# Substitutions in a minibinder against a Roseibium DUF1036 protein

Target, a DUF1036 domain-containing protein from Roseibium: MAAARLAVFLCAVALANTAEAGLRVCNGSVDLVNIAIGYETEDGLRTEGWWTITANACSQVLQEPLRQTKYYLHVADGFSESRLGGDITLCIREEKFVLYDGDQCWQRGLIEADFFQIETEGAEDWTVLLSYD

Starting minibinder, 87 residues: MKKFYYPGFPLPEGVTEEQDDLIFKAYFKAYKELKKSKEKTKEKLLEILVKYLKEEEGLEKYKDFFKEIFKNKSYKEPERVEILNLK

Modelled complex:
Amino acid sequence: MAAARLAVFLCAVALANTAEAGLRVCNGSVDLVNIAIGYETEDGLRTEGWWTITANACSQVLQEPLRQTKYYLHVADGFSESRLGGDITLCIREEKFVLYDGDQCWQRGLIEADFFQIETEGAEDWTVLLSYD
Amino acid sequence: MKKFYYPGFPLPEGVTEEQDDLIFKAYFKAYKELKKSKEKTKEKLLEILVKYLKEEEGLEKYKDFFKEIFKNKSYKEPERVEILNLK
Repeated sequence: MAAARLAVFLCAVALANTAEAGLRVCNGSVDLVNIAIGYETEDGLRTEGWWTITANACSQVLQEPLRQTKYYLHVADGFSESRLGGDITLCIREEKFVLYDGDQCWQRGLIEADFFQIETEGAEDWTVLLSYD
Repeated sequence: MKKFYYPGFPLPEGVTEEQDDLIFKAYFKAYKELKKSKEKTKEKLLEILVKYLKEEEGLEKYKDFFKEIFKNKSYKEPERVEILNLK
């Protein structure tokens, strides 16, 4: 009286499309903003800039699924004034850049900037909305 | 300023590199004028931007692109949104 039914369910493996994966920054303000980001890589702490984001627009700053739980964001306005702040100092420069290691900026001919720490909680996608209160 | 930035400035299809540069310059002029004005709204920014686009040969047609961007807060908040307040 025990009939073991082997029901083979062909569950279609839903291939999750990660077209929206990565880090997106949206500018909800009237300001013109310039973005630099930072995150750990196998080659050290990488910083990279700049993305210019106009009012009401978004930029997909990182397009690959997020692999870290911590990302760093520097926001400057169109006159290069820092508009977000942050607790960690990393290196930037005025031109388009990719830099590794966020210390000894002055000795390397670089500029110090404050970066805000973003906690992604293990998500593969994250969106930041820049806004005024 | 263009050569110092990644292309993150959304632009309509078919814009040449020269037009891209001129559009960005027009936008920055409008932003500078806005920051000196008493009315610091997106509506005012669009008004000023349209003025500068009209002053450049061949750029007026891009006014409709910007009107659409400013007309709608077209992004819907995704499930994971962090709001950061600018200073």

In the starting model, the binder's first helix lay across target Asp31, Leu32, Thr54 and Phe79, and its next two helices reached target Val30 and Asn56. Its C-terminal strand paired with the target strand from Thr127 to Ser131.

All structures and binding outcomes here were computed, not measured. Each design was compared with the parent sequence, the best one up to that point. Residues belong to the binder unless marked as the target's.

## Design 1

Phenylalanine in place of Lys2, tyrosine in place of Phe28 and lysine in place of Ile83 had no expected effect on affinity. Phe2 reached target Leu32, and the Tyr28 hydroxyl, in helix 1, bonded to the target Gly78 backbone, without evident gain. Lys83 still touched target Leu129.

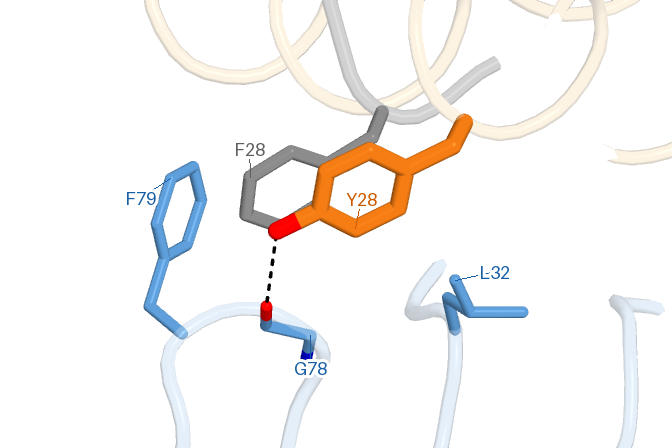
Tyrosine (orange) in place of Phe28 (gray), with target Leu32, Gly78 and Phe79 (blue). Only one of the repeated predictions is pictured each time, with dashes for its possible hydrogen bonds; the description keeps to bonds found in a majority of the models.

## Design 2

With alanine in place of Gly8, valine in place of Leu34 and leucine in place of Lys40, the binder was predicted to hold on about as tightly as the parent. The loop residues Ala8 and Leu40 settled against target Ser59 and Val30, respectively, while the shorter Val34 lost a marginal contact with target Val30.

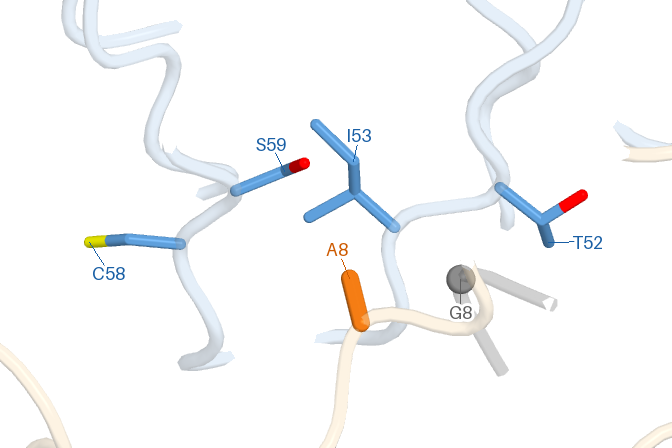
Alanine in place of Gly8, near target Thr52 and Ser59.

## Design 3

Arginine in place of Lys32, isoleucine in place of Leu45 and lysine in place of Val81 made a far weaker predicted binder. The original residues had touched target Phe79, Val30 and Thr127, respectively. The variant could not be placed reliably, leaving the cause unresolved.

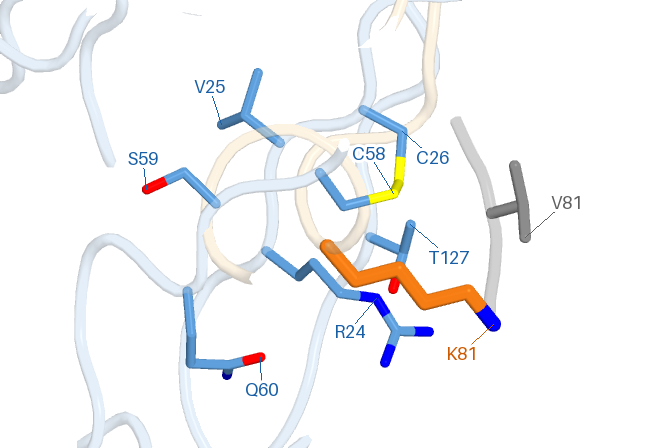
Lysine in place of Val81, overlaid on the parent's pose near target Arg24 and Thr127.

## Design 4

The variant with histidine in place of Tyr5, glutamate in place of Lys32 and histidine in place of Lys73 performed far worse than the parent in the prediction. His5 met target Thr52, Glu32 stayed on target Phe79, and His73 only grazed target Asn56. Tyr31 lost contact with target Gly78, but such small shifts hardly explained the drop.

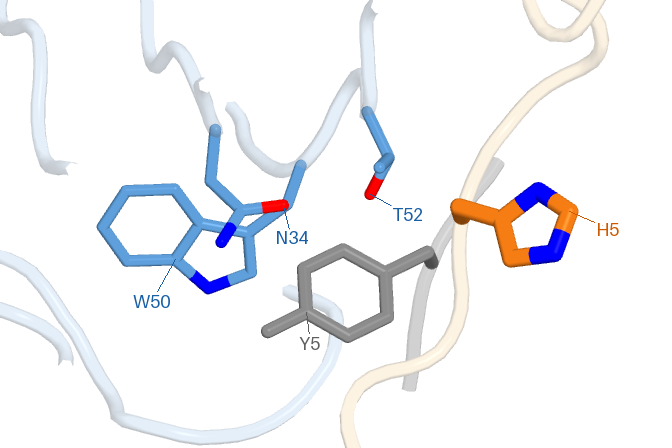
Histidine in place of Tyr5, near target Trp50 and Thr52.

## Design 5

Introducing phenylalanine in place of Ile69 and aspartate in place of Lys87 left predicted affinity essentially unchanged. Phe69, in helix 3, reached target Ala57 but lost a backbone hydrogen bond to target Asn56. Asp87 kept both bonds to target Arg83, probably because the binder's backbone made them.

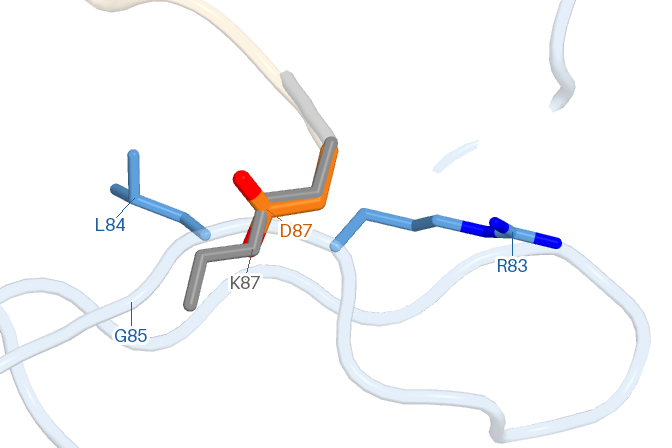
Aspartate in place of Lys87, beside target Arg83.

## Design 6

Tyrosine in place of Phe28 with glutamine in place of Glu82 did not move predicted binding. Tyr28 again bonded to target Gly78. In the strand, Gln82 preserved the hydrogen bond to target Trp126 and the backbone pairing, suggesting that no charge was needed there.

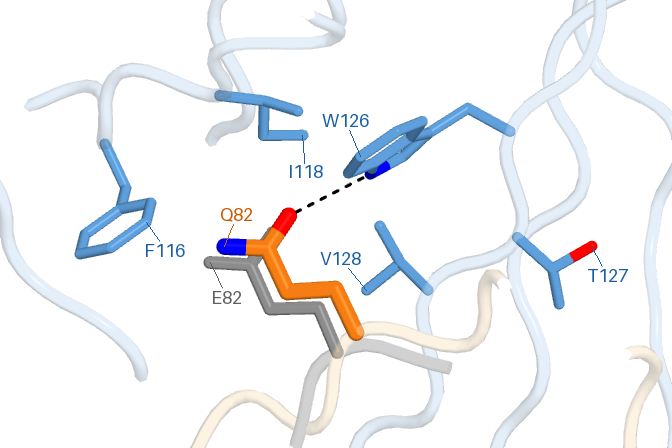
Glutamine in place of Glu82, near target Trp126 and Thr127.

## Design 7

The expected effect of valine in place of Leu45, tyrosine in place of Arg80 and phenylalanine in place of Leu86 was strongly detrimental. No dependable complex emerged. Leu86 had nestled among target Arg83, Leu130 and Tyr132, where a ring may fit poorly. Alternatively, a β-branched residue at 45, as in design 3, may have unsettled helix 2.

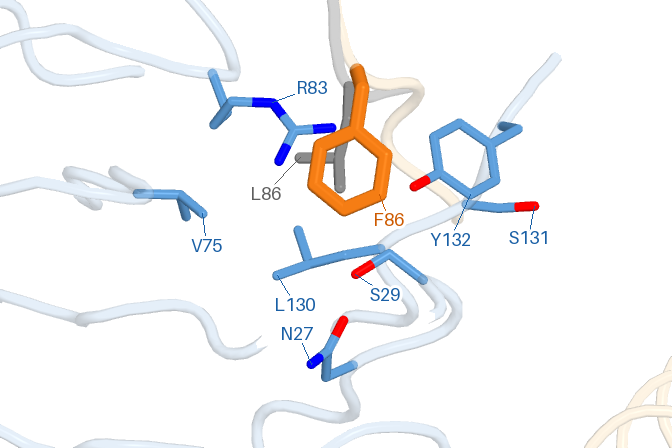
Phenylalanine in place of Leu86, near target Arg83, Leu130 and Tyr132.

## Design 8

With methionine in place of Phe9 and phenylalanine in place of Tyr31, the modelled binder held on far more loosely than the parent. It adopted a different pose, with neither residue steadily engaged. Phe9 had rested on target Thr54, while Tyr31 had hydrogen-bonded to target Asp31 and lain against target Leu32, Gly78 and Phe79. Losing that hydroxyl was a plausible cause, though not separable from the change at 9.

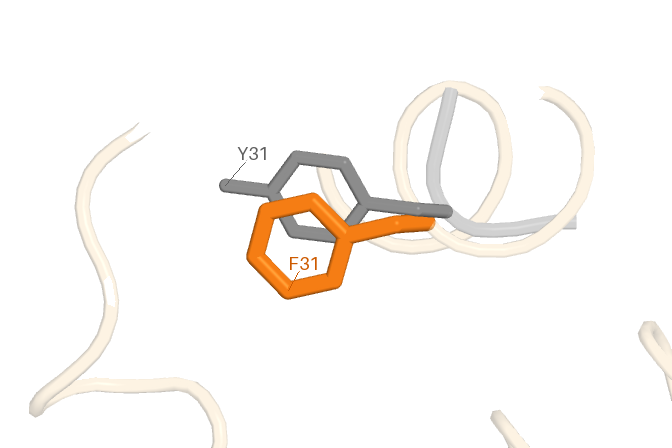
Phenylalanine in place of Tyr31, with the parent overlaid on the variant's pose and no target residue close enough to draw.

## Design 9

Tyrosine in place of Phe4, isoleucine in place of Val81 and glutamine in place of Glu82 gave a predicted binder as effective as the parent. Tyr4 met target Trp51, and the larger Ile81 extended from target Thr127 to Leu129, with no apparent benefit. Gln82 kept the existing bonds.

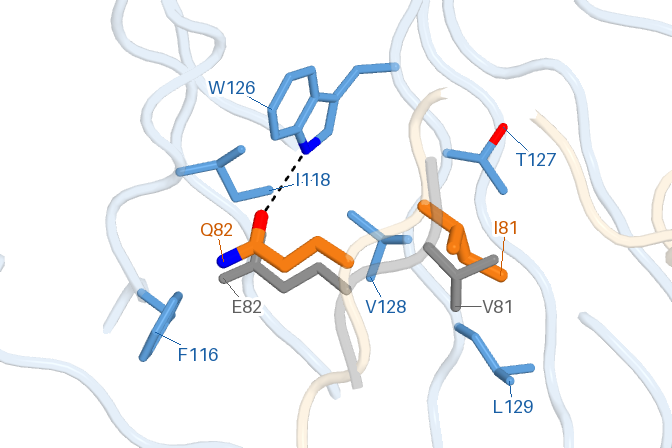
Isoleucine in place of Val81 and glutamine in place of Glu82, along target Trp126 to Leu129.

## Design 10

The variant with tyrosine in place of Phe28 and lysine in place of Glu77 was predicted to perform worse than the parent. Tyr28 stayed on target Leu32, but neither it nor Tyr31 engaged target Gly78. Since Tyr28 had been tolerated twice, suspicion fell on the charge reversal at 77, although that loop position made no steady contact.

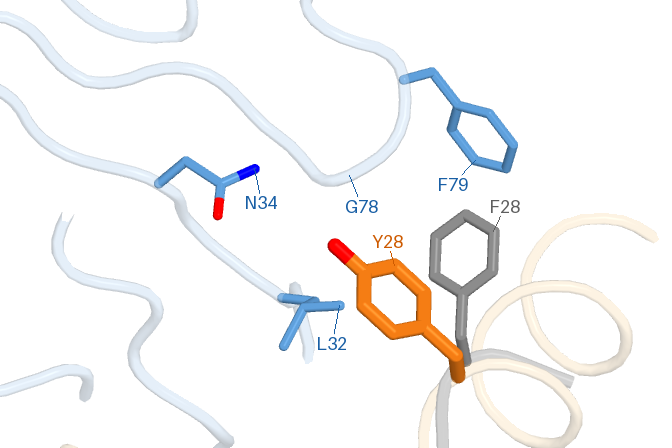
Tyrosine in place of Phe28, near target Leu32 and Gly78.

## Design 11

Introducing asparagine in place of Gly8, histidine in place of Tyr27 and asparagine in place of Glu82 decreased predicted affinity. Asn8 met target Trp51, and Asn82 retained the strand's bonds. His27 hydrogen-bonded to target Thr54 but lost tyrosine's contact with target Leu32 and bond to target Ala55, perhaps through shorter reach. Helix 2 also lost contacts with target Gly28 to Val30.

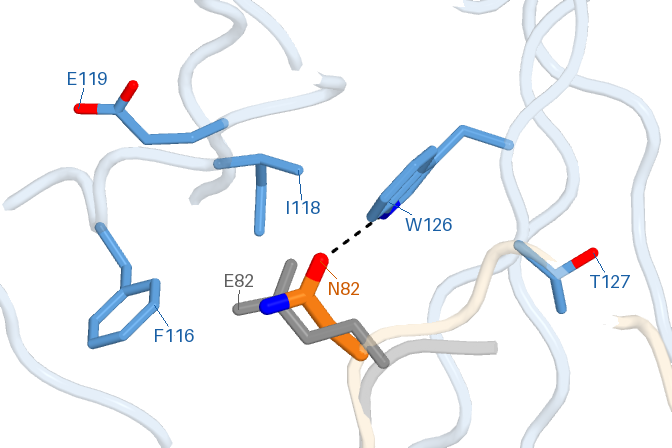
Asparagine in place of Glu82, near target Ile118 and Trp126.

## Design 12

Valine in place of Tyr27, threonine in place of Tyr31 and methionine in place of Lys42 severely impaired predicted binding. No reliable pose was found. Together they removed two rings from target Leu32 and the lysine that bonded to target Gly28 and Asn56, plausibly costing both surface coverage and polar anchoring.

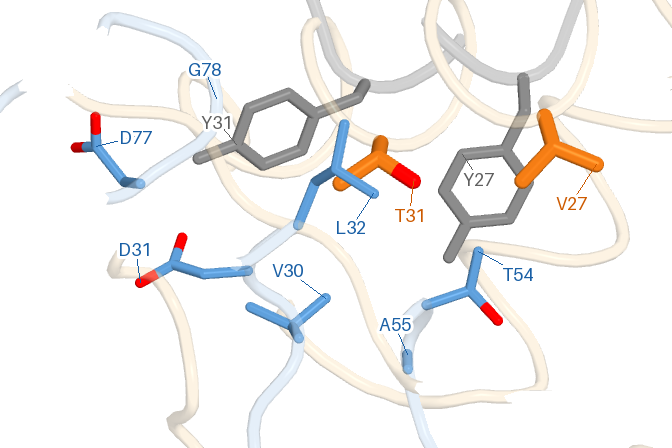
Valine in place of Tyr27 and threonine in place of Tyr31, overlaid on the parent's pose near target Asp31, Leu32 and Thr54.

## Design 13

The expected effect of tyrosine in place of Phe4, glycine in place of Pro78 and glutamine in place of Glu82 was beneficial, and this design became the parent sequence.

Tyr4 lay against target Glu94 and Glu95, and Gln82 kept its bonds. Pro78 had grazed target Arg24, whereas Gly78 made no steady contact. New hydrogen bonds linked Glu79 to target Thr127 and Asn72 to target Asn56, while Lys42 and Leu45 left target Val30. Design 9 had included the other two substitutions without gain, so glycine may have helped by freeing the loop, though it was never tested alone.

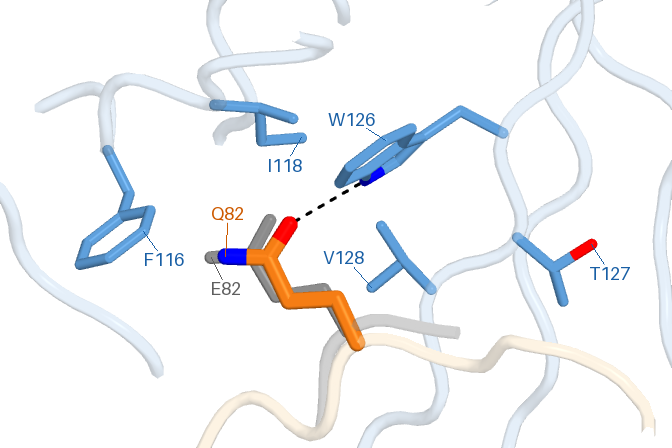
Glutamine in place of Glu82, near target Phe116 and Trp126.

## Design 14

With phenylalanine in place of Tyr4 and valine in place of Ile69, the predicted hold was about as tight as the new parent's. Phe4 left target Glu94 and Glu95, suggesting that those contacts were dispensable. Val69 gave up side-chain packing but kept its backbone bond to target Asn56.

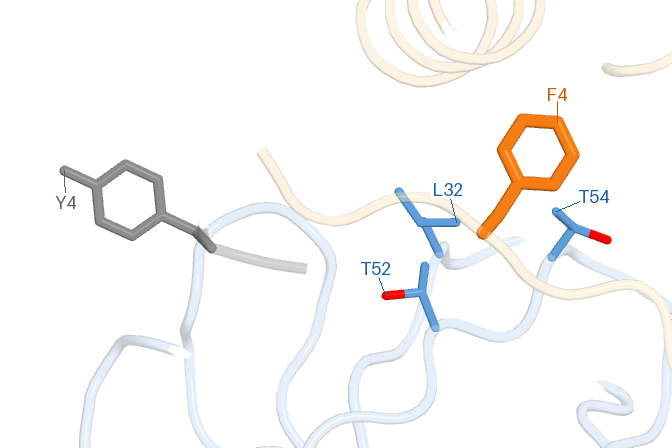
Phenylalanine in place of Tyr4, with the parent overlaid on the variant's pose near target Leu32, Thr52 and Thr54.

## Design 15

Histidine in place of Lys35 and valine in place of Asn85 yielded an equally effective binder in the model. His35, in helix 1, traded a salt bridge with target Asp31 for contact with target Phe79, and Val85 leaned on target Asp133. The bridge therefore seemed replaceable.

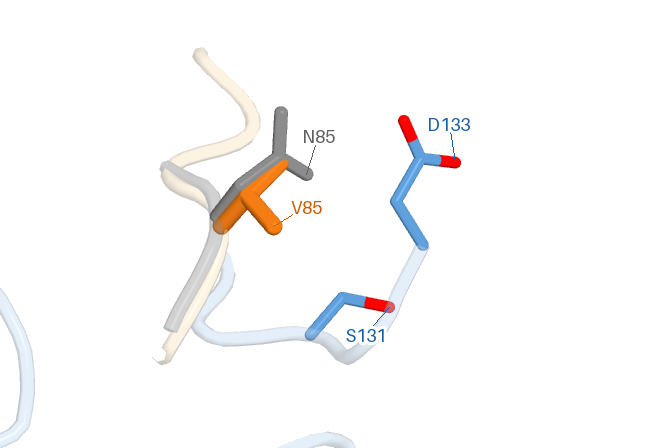
Valine in place of Asn85, beside target Ser131 and Asp133.

## Design 16

The variant with glutamate in place of Tyr5, glutamate in place of Lys32 and valine in place of Leu84 was predicted to perform on par with the parent. Glu5 lost contact with target Asn34 and Trp50. Val84 kept the strand pairing and hydrophobic contacts with target Phe116, Val128 and Leu130. Glu32 stayed on target Phe79, and its tolerance here suggested that it alone did not explain design 4.

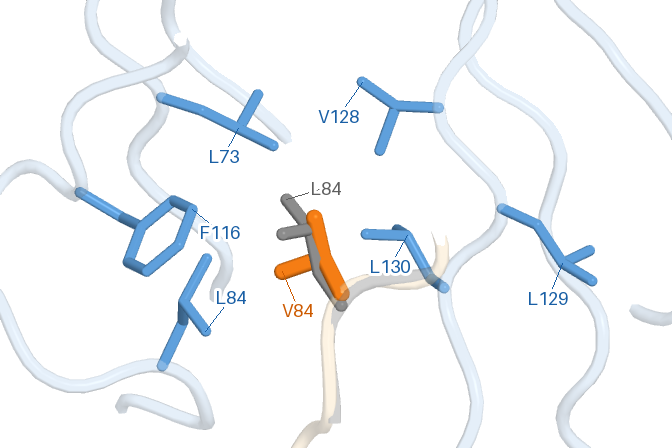
Valine in place of Leu84, among target Phe116, Val128 and Leu130.

## Design 17

Introducing leucine in place of Lys40 and proline in place of Ser74 increased predicted affinity, and both were carried into the parent sequence. Leu40, like lysine, only brushed target Val30. Ser74 had touched target Asn56, and proline added target Cys26 and Ala57. With Leu40 already seen in the neutral design 2, proline was the likelier contributor, perhaps filling this surface while stiffening its loop.

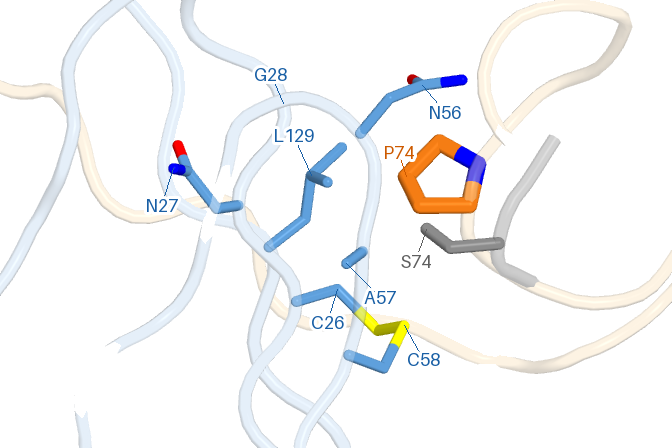
Proline in place of Ser74, against target Cys26, Asn56 and Ala57.

## Design 18

Histidine in place of Phe24 with isoleucine in place of Leu40 impaired predicted binding. Phe24, in helix 1, had covered target Leu32 and Thr52, whereas histidine made no steady contact. Ile40 and Lys42 met target Val30 as Leu34 left it. The smaller, more polar ring at 24 was the likelier culprit.

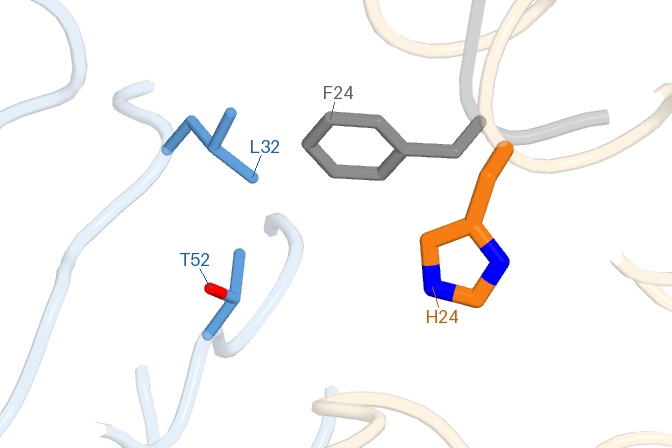
Histidine in place of Phe24, near target Leu32 and Thr52.

## The resulting binder

Design 17 was best overall, with predicted binding far better than at the start. It carried Tyr4, Gly78 and Gln82 from design 13, plus Leu40 and Pro74.

Final sequence: MKKYYYPGFPLPEGVTEEQDDLIFKAYFKAYKELKKSKELTKEKLLEILVKYLKEEEGLEKYKDFFKEIFKNKPYKEGERVQILNLK

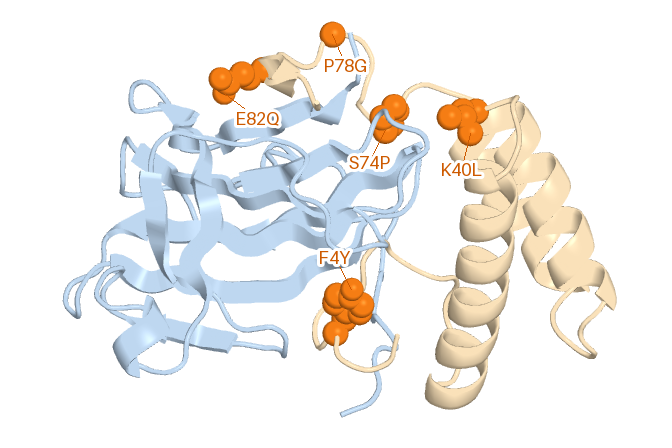
The final complex, with the target pale blue, the binder pale orange and side chains differing from the start as orange spheres.

## What the predictions favored

The predictions favored an aromatic helix face around target Leu32: Phe24, phenylalanine or tyrosine at 28, and tyrosines at 27 and 31, able to bond to target Ala55 and Asp31. They also favored a strand paired with target Thr127 to Ser131, with glutamate or glutamine at 82, leucine or valine at 84, and Leu86. Near target Asn56, the best design kept the hydrogen-bonding Lys42 and placed proline at 74, with a flexible glycine at 78.

Changes to avoid, all tested only in combination, included smaller or hydroxyl-free replacements for Tyr27 and Tyr31, histidine at 24, β-branched residues at 45 and lysine at 77. Extra contacts at the edges of the site seldom improved predicted binding.